# A nanobody against a helical face of a DUF2383 protein

A surface that mixes greasy side chains with charged ones poses a double problem: a binder must cover the first without stripping water from the second and leaving them unpaired. The site on this DUF2383 domain-containing protein from Sporocytophaga is such a surface, with leucine, isoleucine and phenylalanine set among polar helical residues beside a glutamate-rich loop. All structures and binding effects described here are computed, not measured.

Target sequence: MQTDYITALVVNQLIETCNAREADYKKAADNIKDPYFADILNKFATESGRFFLELLPFSESRDEEEEEKEITILNVRYKGWMDVASGNTLVDKKGLFENCIDRERSAIEVYEAAFNEEIPEKLRVIIIKHKSAFFKACSDLNSLVKEL

Starting nanobody: DVQLVESGGGLVNPGGSLRLSCAASGRTSSLYHMGWFRQAPGKEREFVVAISWDGLTADAVSLEGRFTISRDNAKNTVYLQINSLRPEDTAVYYCASAVGAYFGASNVSDFFDYWGQGTLVTVSS

Folding the sequences together gives this model.
Amino acid sequence: MQTDYITALVVNQLIETCNAREADYKKAADNIKDPYFADILNKFATESGRFFLELLPFSESRDEEEEEKEITILNVRYKGWMDVASGNTLVDKKGLFENCIDRERSAIEVYEAAFNEEIPEKLRVIIIKHKSAFFKACSDLNSLVKEL
Amino acid sequence: DVQLVESGGGLVNPGGSLRLSCAASGRTSSLYHMGWFRQAPGKEREFVVAISWDGLTADAVSLEGRFTISRDNAKNTVYLQINSLRPEDTAVYYCASAVGAYFGASNVSDFFDYWGQGTLVTVSS
Repeated sequence: MQTDYITALVVNQLIETCNAREADYKKAADNIKDPYFADILNKFATESGRFFLELLPFSESRDEEEEEKEITILNVRYKGWMDVASGNTLVDKKGLFENCIDRERSAIEVYEAAFNEEIPEKLRVIIIKHKSAFFKACSDLNSLVKEL
Repeated sequence: DVQLVESGGGLVNPGGSLRLSCAASGRTSSLYHMGWFRQAPGKEREFVVAISWDGLTADAVSLEGRFTISRDNAKNTVYLQINSLRPEDTAVYYCASAVGAYFGASNVSDFFDYWGQGTLVTVSS
């Protein structure tokens, strides 16, 4: 039942992506004044927190002592630290949603890299589910941008 | 800051049940996702179960079905129900909270920011 080392490293990067995505959407929702748009952004944050929990079981390390190292096995990293721009300046709704779309694309890139690793089928199913949600989020956000 | 205090540990017979509590105090507006870990003597700390702020749960595959987490956000408390206790469940049980992003994680516990002191569960015949 123990997850192998490579699977755990891959999953930890996916968890980092989901946690950063959750934090980013919570911050975006707190900064936007329109309750309609805040509700949409909070729903994406909630979704990301649920994805974190779905991934946690695969993060279990082996029984033997493991070296604690900061190891990145995927060639890409989630680019979710754009809140300096959104948190320190007034940003119009269009710019905010376009930034969110870029974050979704970054999450998809990480998930695509993870899918190419040698990982259990159960994890592949979760990756497909999460990616489908990221594509839907992109579609929803693009529709919101067009309405502005 | 946030303090997490576990309670409810003790000596139980095999096949029995036990309910652990974790009370959060301090700046609890920072609490999002909560989890339980355990550490048996001479073993690595291992993930048991977690719950999101809105109630979705996830448990370690190896412990399937015997461990149930719940939360009462009004009381800032999470609970761990342990059923069908076995001697191998003897461990110190830790409550933990995940509130932020973390990069460079080497194990599942790195995703949890706040930790309690632990409560000992001993299962004997």

Numbering runs sequentially along each chain, following no antibody scheme. Each mutant carries one nanobody edit and is compared with the current lead, the best design so far.

## CDR2 and CDR3 along the helices

The edit S52K replaces a small CDR2 serine that rests against target L53. Predicted affinity is far lower, and the mutant cannot be placed reliably on the target. A long, charged lysine probably finds too little room so close to the helix.

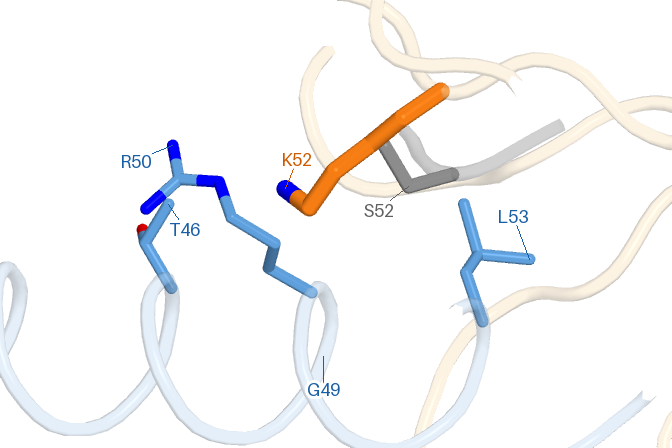
S52K near target T46, G49, R50 and L53, with the old side chain gray, the new one orange and target residues blue. These views use one predicted model apiece and draw its polar contacts as dashes; only those that persist from model to model count as bonds in the text.

In CDR3, G100L adds a side chain where glycine only grazes target N19. Predicted binding is essentially unchanged, and the edit is not kept. Leucine lies against target E22, A23 and K26, and the backbone of binder V99 and A101 hydrogen-bonds to target N19. However, binder A101 leaves target A20 and binder F103 leaves target R77, so gains and losses may cancel.

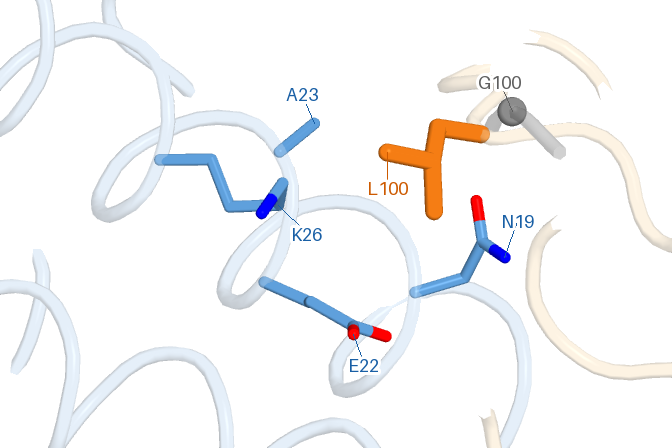
G100L with target N19, E22, A23 and K26.

V108A trims a CDR3 valine that packs against target S59. The modelled interface improves, and this mutant becomes the current lead. Alanine touches target L56 and makes a backbone hydrogen bond to target S59, although binder F103 loses target R77. The smaller side chain plausibly lets the main chain approach the helix.

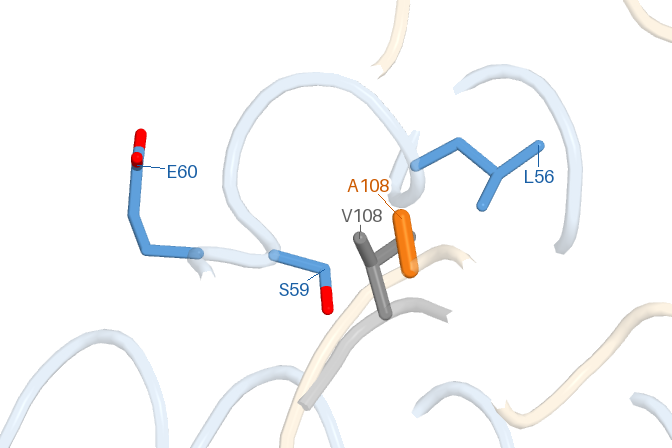
V108A beside target L56, S59 and E60.

F111Y adds a hydroxyl to the CDR3 ring lodged among target N12, I15, E16 and F52. The edit is expected to hurt badly, and no dependable binding arrangement emerges. The hydroxyl may point into a spot that offers neither space nor a hydrogen-bonding partner.

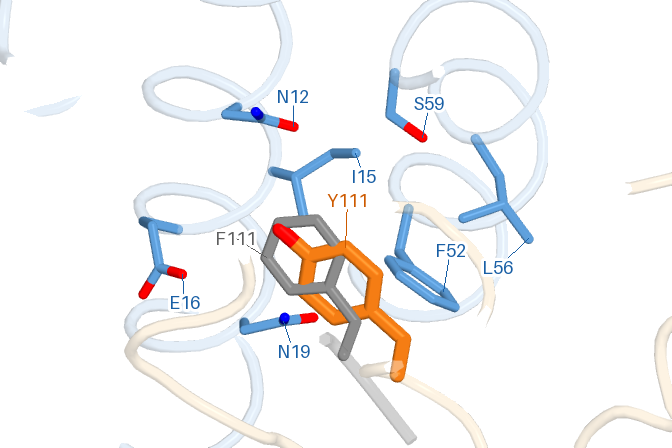
F111Y amid target N12, I15, E16 and F52.

## CDR3 beside the acidic loop

S106P puts proline in place of a serine that brushes target N12 and K69. Predicted affinity falls sharply, leaving the position of the nanobody uncertain. Since serine contributes little direct contact, the likely cause is proline's restriction of the CDR3 backbone.

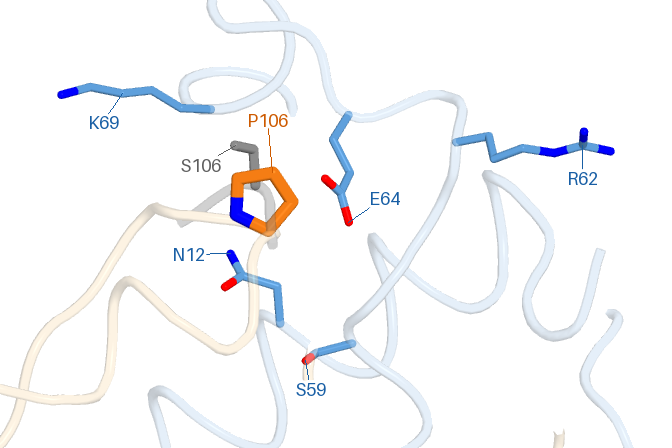
S106P with target N12, S59, R62, E64 and K69.

Nearby, G104S alters a glycine whose backbone hydrogen-bonds to target E16. The modelled interface deteriorates greatly. Serine bonds to target E70 instead, which suggests that a link to the loop is a poor exchange for the backbone bond to the helix.

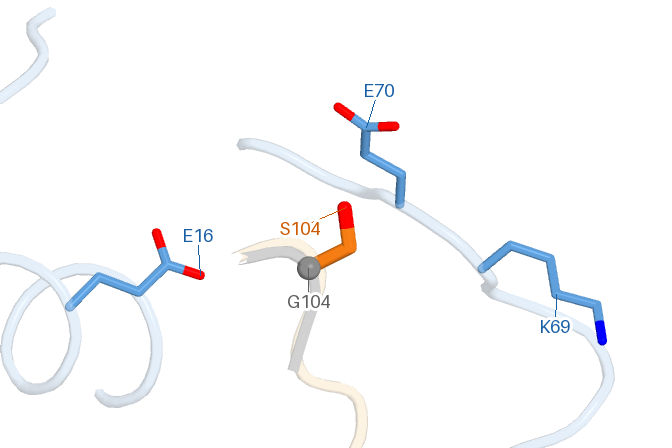
G104S near target E16, K69 and E70.

## Charged residues around the rim

Binder L56, in CDR2, leans on target R50, and L56E gives it a negative charge. This is predicted to impair binding severely. Glutamate still touches the arginine but forms no salt bridge. It probably sacrifices nonpolar packing without compensation, and nearby target E54 may repel it.

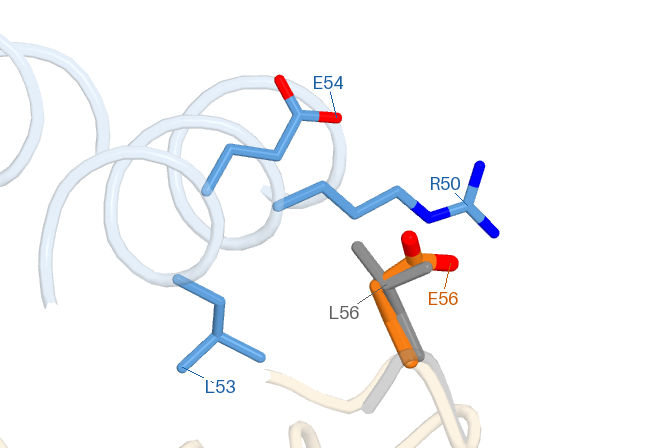
Binder edit L56E with target R50, L53 and E54.

Y32E changes a CDR1 tyrosine that touches target K26 in the starting design but has no consistent partner in the current lead. Predicted affinity is much lower. The glutamate sits close to target E22, binder E44 comes near target D63, and binder S52 loses target L53. Repulsion between acids is a likely cause.

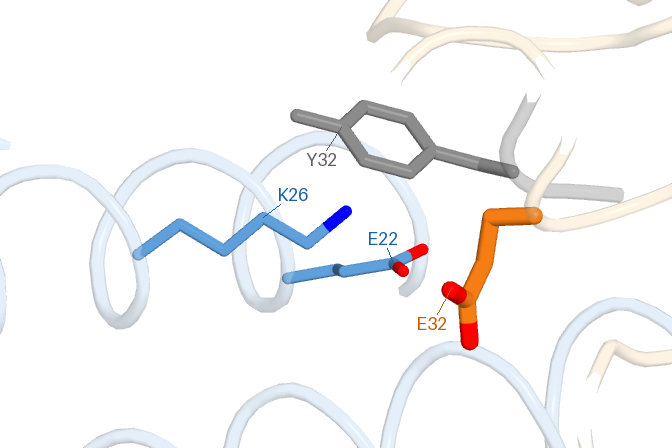
Y32E beside target E22 and K26.

S106R returns to the CDR3 serine that lightly meets target N12 and K69. The edit is expected to help, and it joins V108A in the current lead. Arginine reaches target E67 and packs against it. No salt bridge appears, but a positive charge plausibly suits this acidic loop, and arginine leaves the backbone freer than proline does.

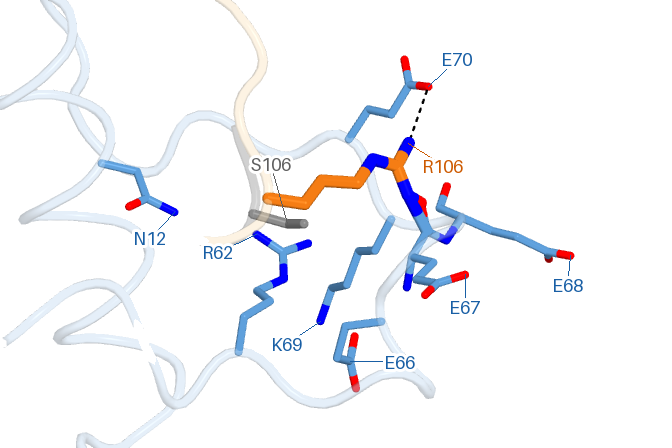
S106R with target N12 and loop residues including E66, E67, E68 and E70.

## The central helix and its neighbours

I51F enlarges a CDR2 isoleucine in marginal contact with target L53. The modelled interface deteriorates markedly. Phenylalanine gets no better hold on that leucine, while other contacts shift: binder F47 loses its packing against target E60, binder W53 leaves target T46, and binder E44 approaches the like-charged target D63. New packing of binder D54 on target R50 and binder A108 on target L56 does not compensate. The ring may disturb the nanobody's own interior and so displace its binding surface.

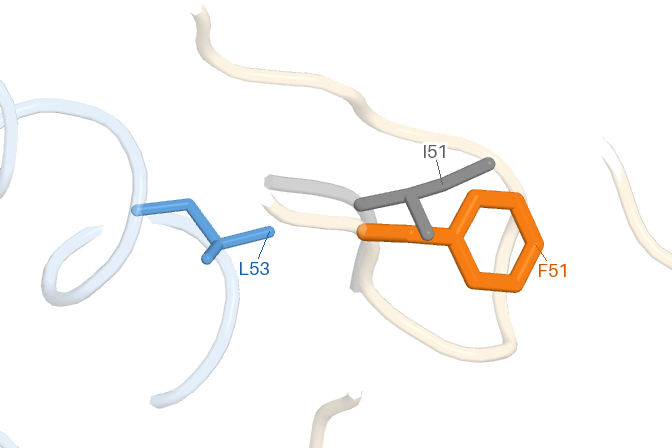
I51F near target L53.

D54Q removes the charge from a CDR2 aspartate that touches target T46 and forms a salt bridge with target R50. Binding is predicted to be greatly impaired, and the complex has no trustworthy geometry. Loss of the salt bridge is the simplest explanation, though glutamine's extra length may also matter.

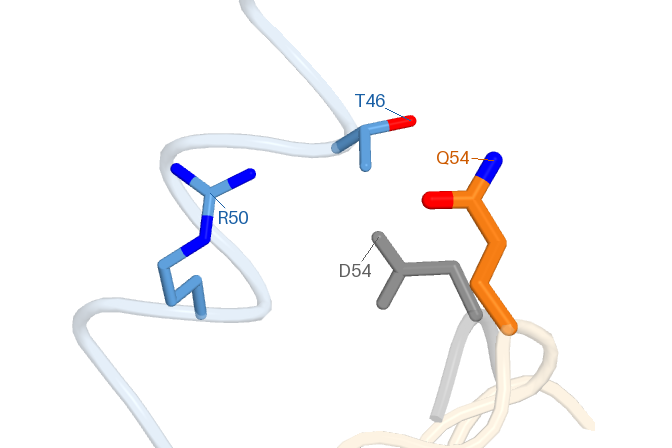
D54Q with target T46 and R50.

F111W places a larger ring at the CDR3 position that contacts target N12, I15, E16 and F52. Predicted affinity is lower, though the drop is less severe than with tyrosine. Tryptophan keeps those partners and hydrogen-bonds to target S59, while binder A50 and A108 gain packing on target L53 and L56, respectively. Yet binder A105 loses its backbone bond to target E16, and binder F112 leaves target F52. The pocket seems to admit extra bulk only at a cost to neighbouring contacts.

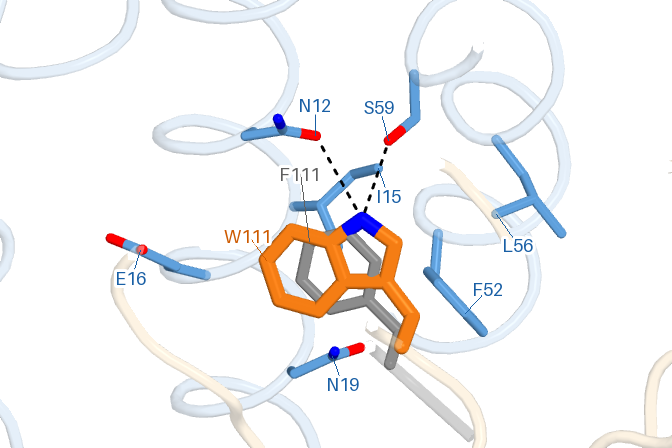
F111W among target N12, I15, E16, F52 and S59.

A50R lengthens a CDR2 alanine that just reaches target L53 and L56. This is expected to hurt considerably, and no convincing complex results. Arginine probably forces both bulk and charge into a narrow, nonpolar gap.

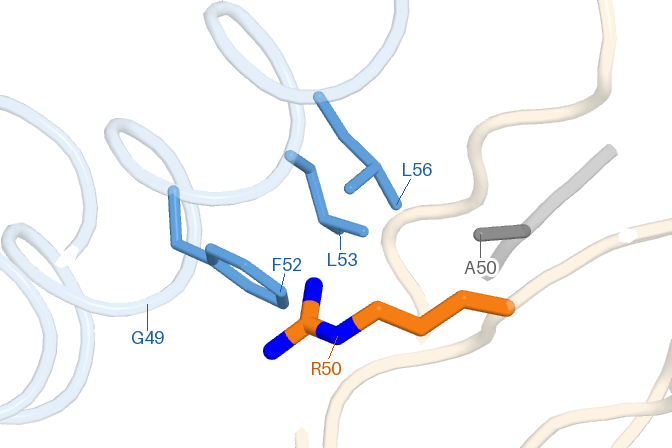
A50R facing target G49, F52, L53 and L56.

A50W replaces the same alanine, beside the same leucines, with an uncharged aromatic ring. Predicted affinity is again far lower, with the binding mode unresolved. Taken together, the two mutants point to size as the shared problem.

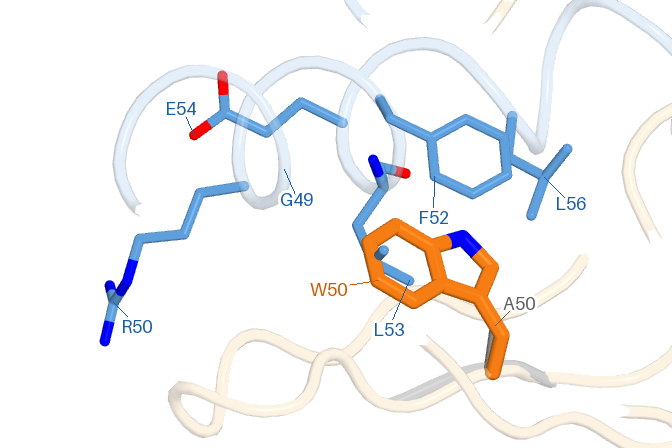
A50W laid onto the earlier design's pose, with target G49, F52, L53 and L56.

## The far end of CDR3

N107T swaps an asparagine that skims target N12 and S59 for threonine. The modelled interface is about as good as before, and the current lead stands. Threonine makes similarly faint contacts and also grazes target S61, so neither side chain appears to contribute much.

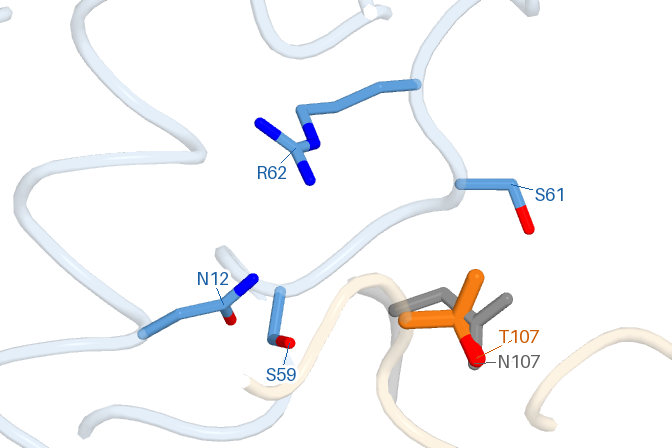
N107T near target N12, S59, S61 and R62.

F112L removes a binder ring that lies against target F52 and L56. The edit is predicted to impair binding heavily, and the mutant settles into no reliable orientation. Leucine is also hydrophobic, but it probably lacks the reach and flat face needed to cover this patch.

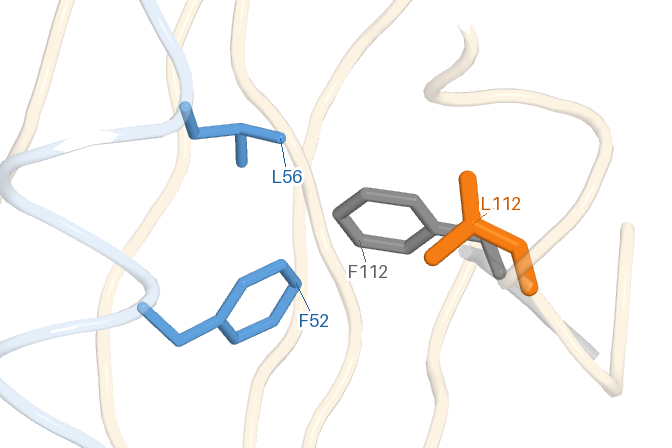
F112L laid onto the earlier design's pose, beside target F52 and L56.

## The interface as a whole

The best design carries V108A and S106R. Its predicted binding is far better than that of the starting nanobody, although its interface is modelled with only moderate confidence.

Final nanobody: DVQLVESGGGLVNPGGSLRLSCAASGRTSSLYHMGWFRQAPGKEREFVVAISWDGLTADAVSLEGRFTISRDNAKNTVYLQINSLRPEDTAVYYCASAVGAYFGARNASDFFDYWGQGTLVTVSS

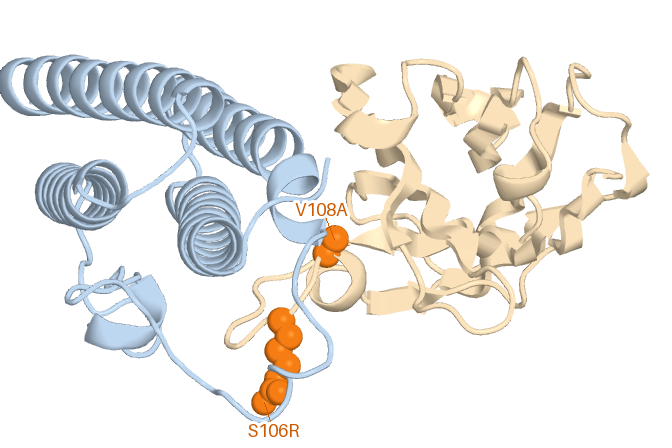
The final complex, with the target pale blue, the binder pale orange and the side chains changed by V108A and S106R as orange spheres.

The predictions favor a binder that covers target I15, F52 and L56 with phenylalanines at CDR3 positions 111 and 112. Polar anchors flank this core: binder D54 pairs with target R50, and the backbone of binder G104 and A105 bonds to target E16. Binder H33 and F47 also make broad contacts, though no mutant tests them.

Near the helices, the predictions prefer small binder residues, namely alanine at 50 and 108 and serine at 52, supported by isoleucine at 51 and leucine at 56. At the rim they favor arginine at binder position 106, facing the acidic loop, while positions 100 and 107 accept the edits tried without benefit. They disfavor added bulk at binder positions 50 to 52, glutamate at 32 or 56, proline at 106, and the tested replacements for D54, G104, F111 and F112. On this surface, a new contact is seldom expected to pay if it displaces an established anchor.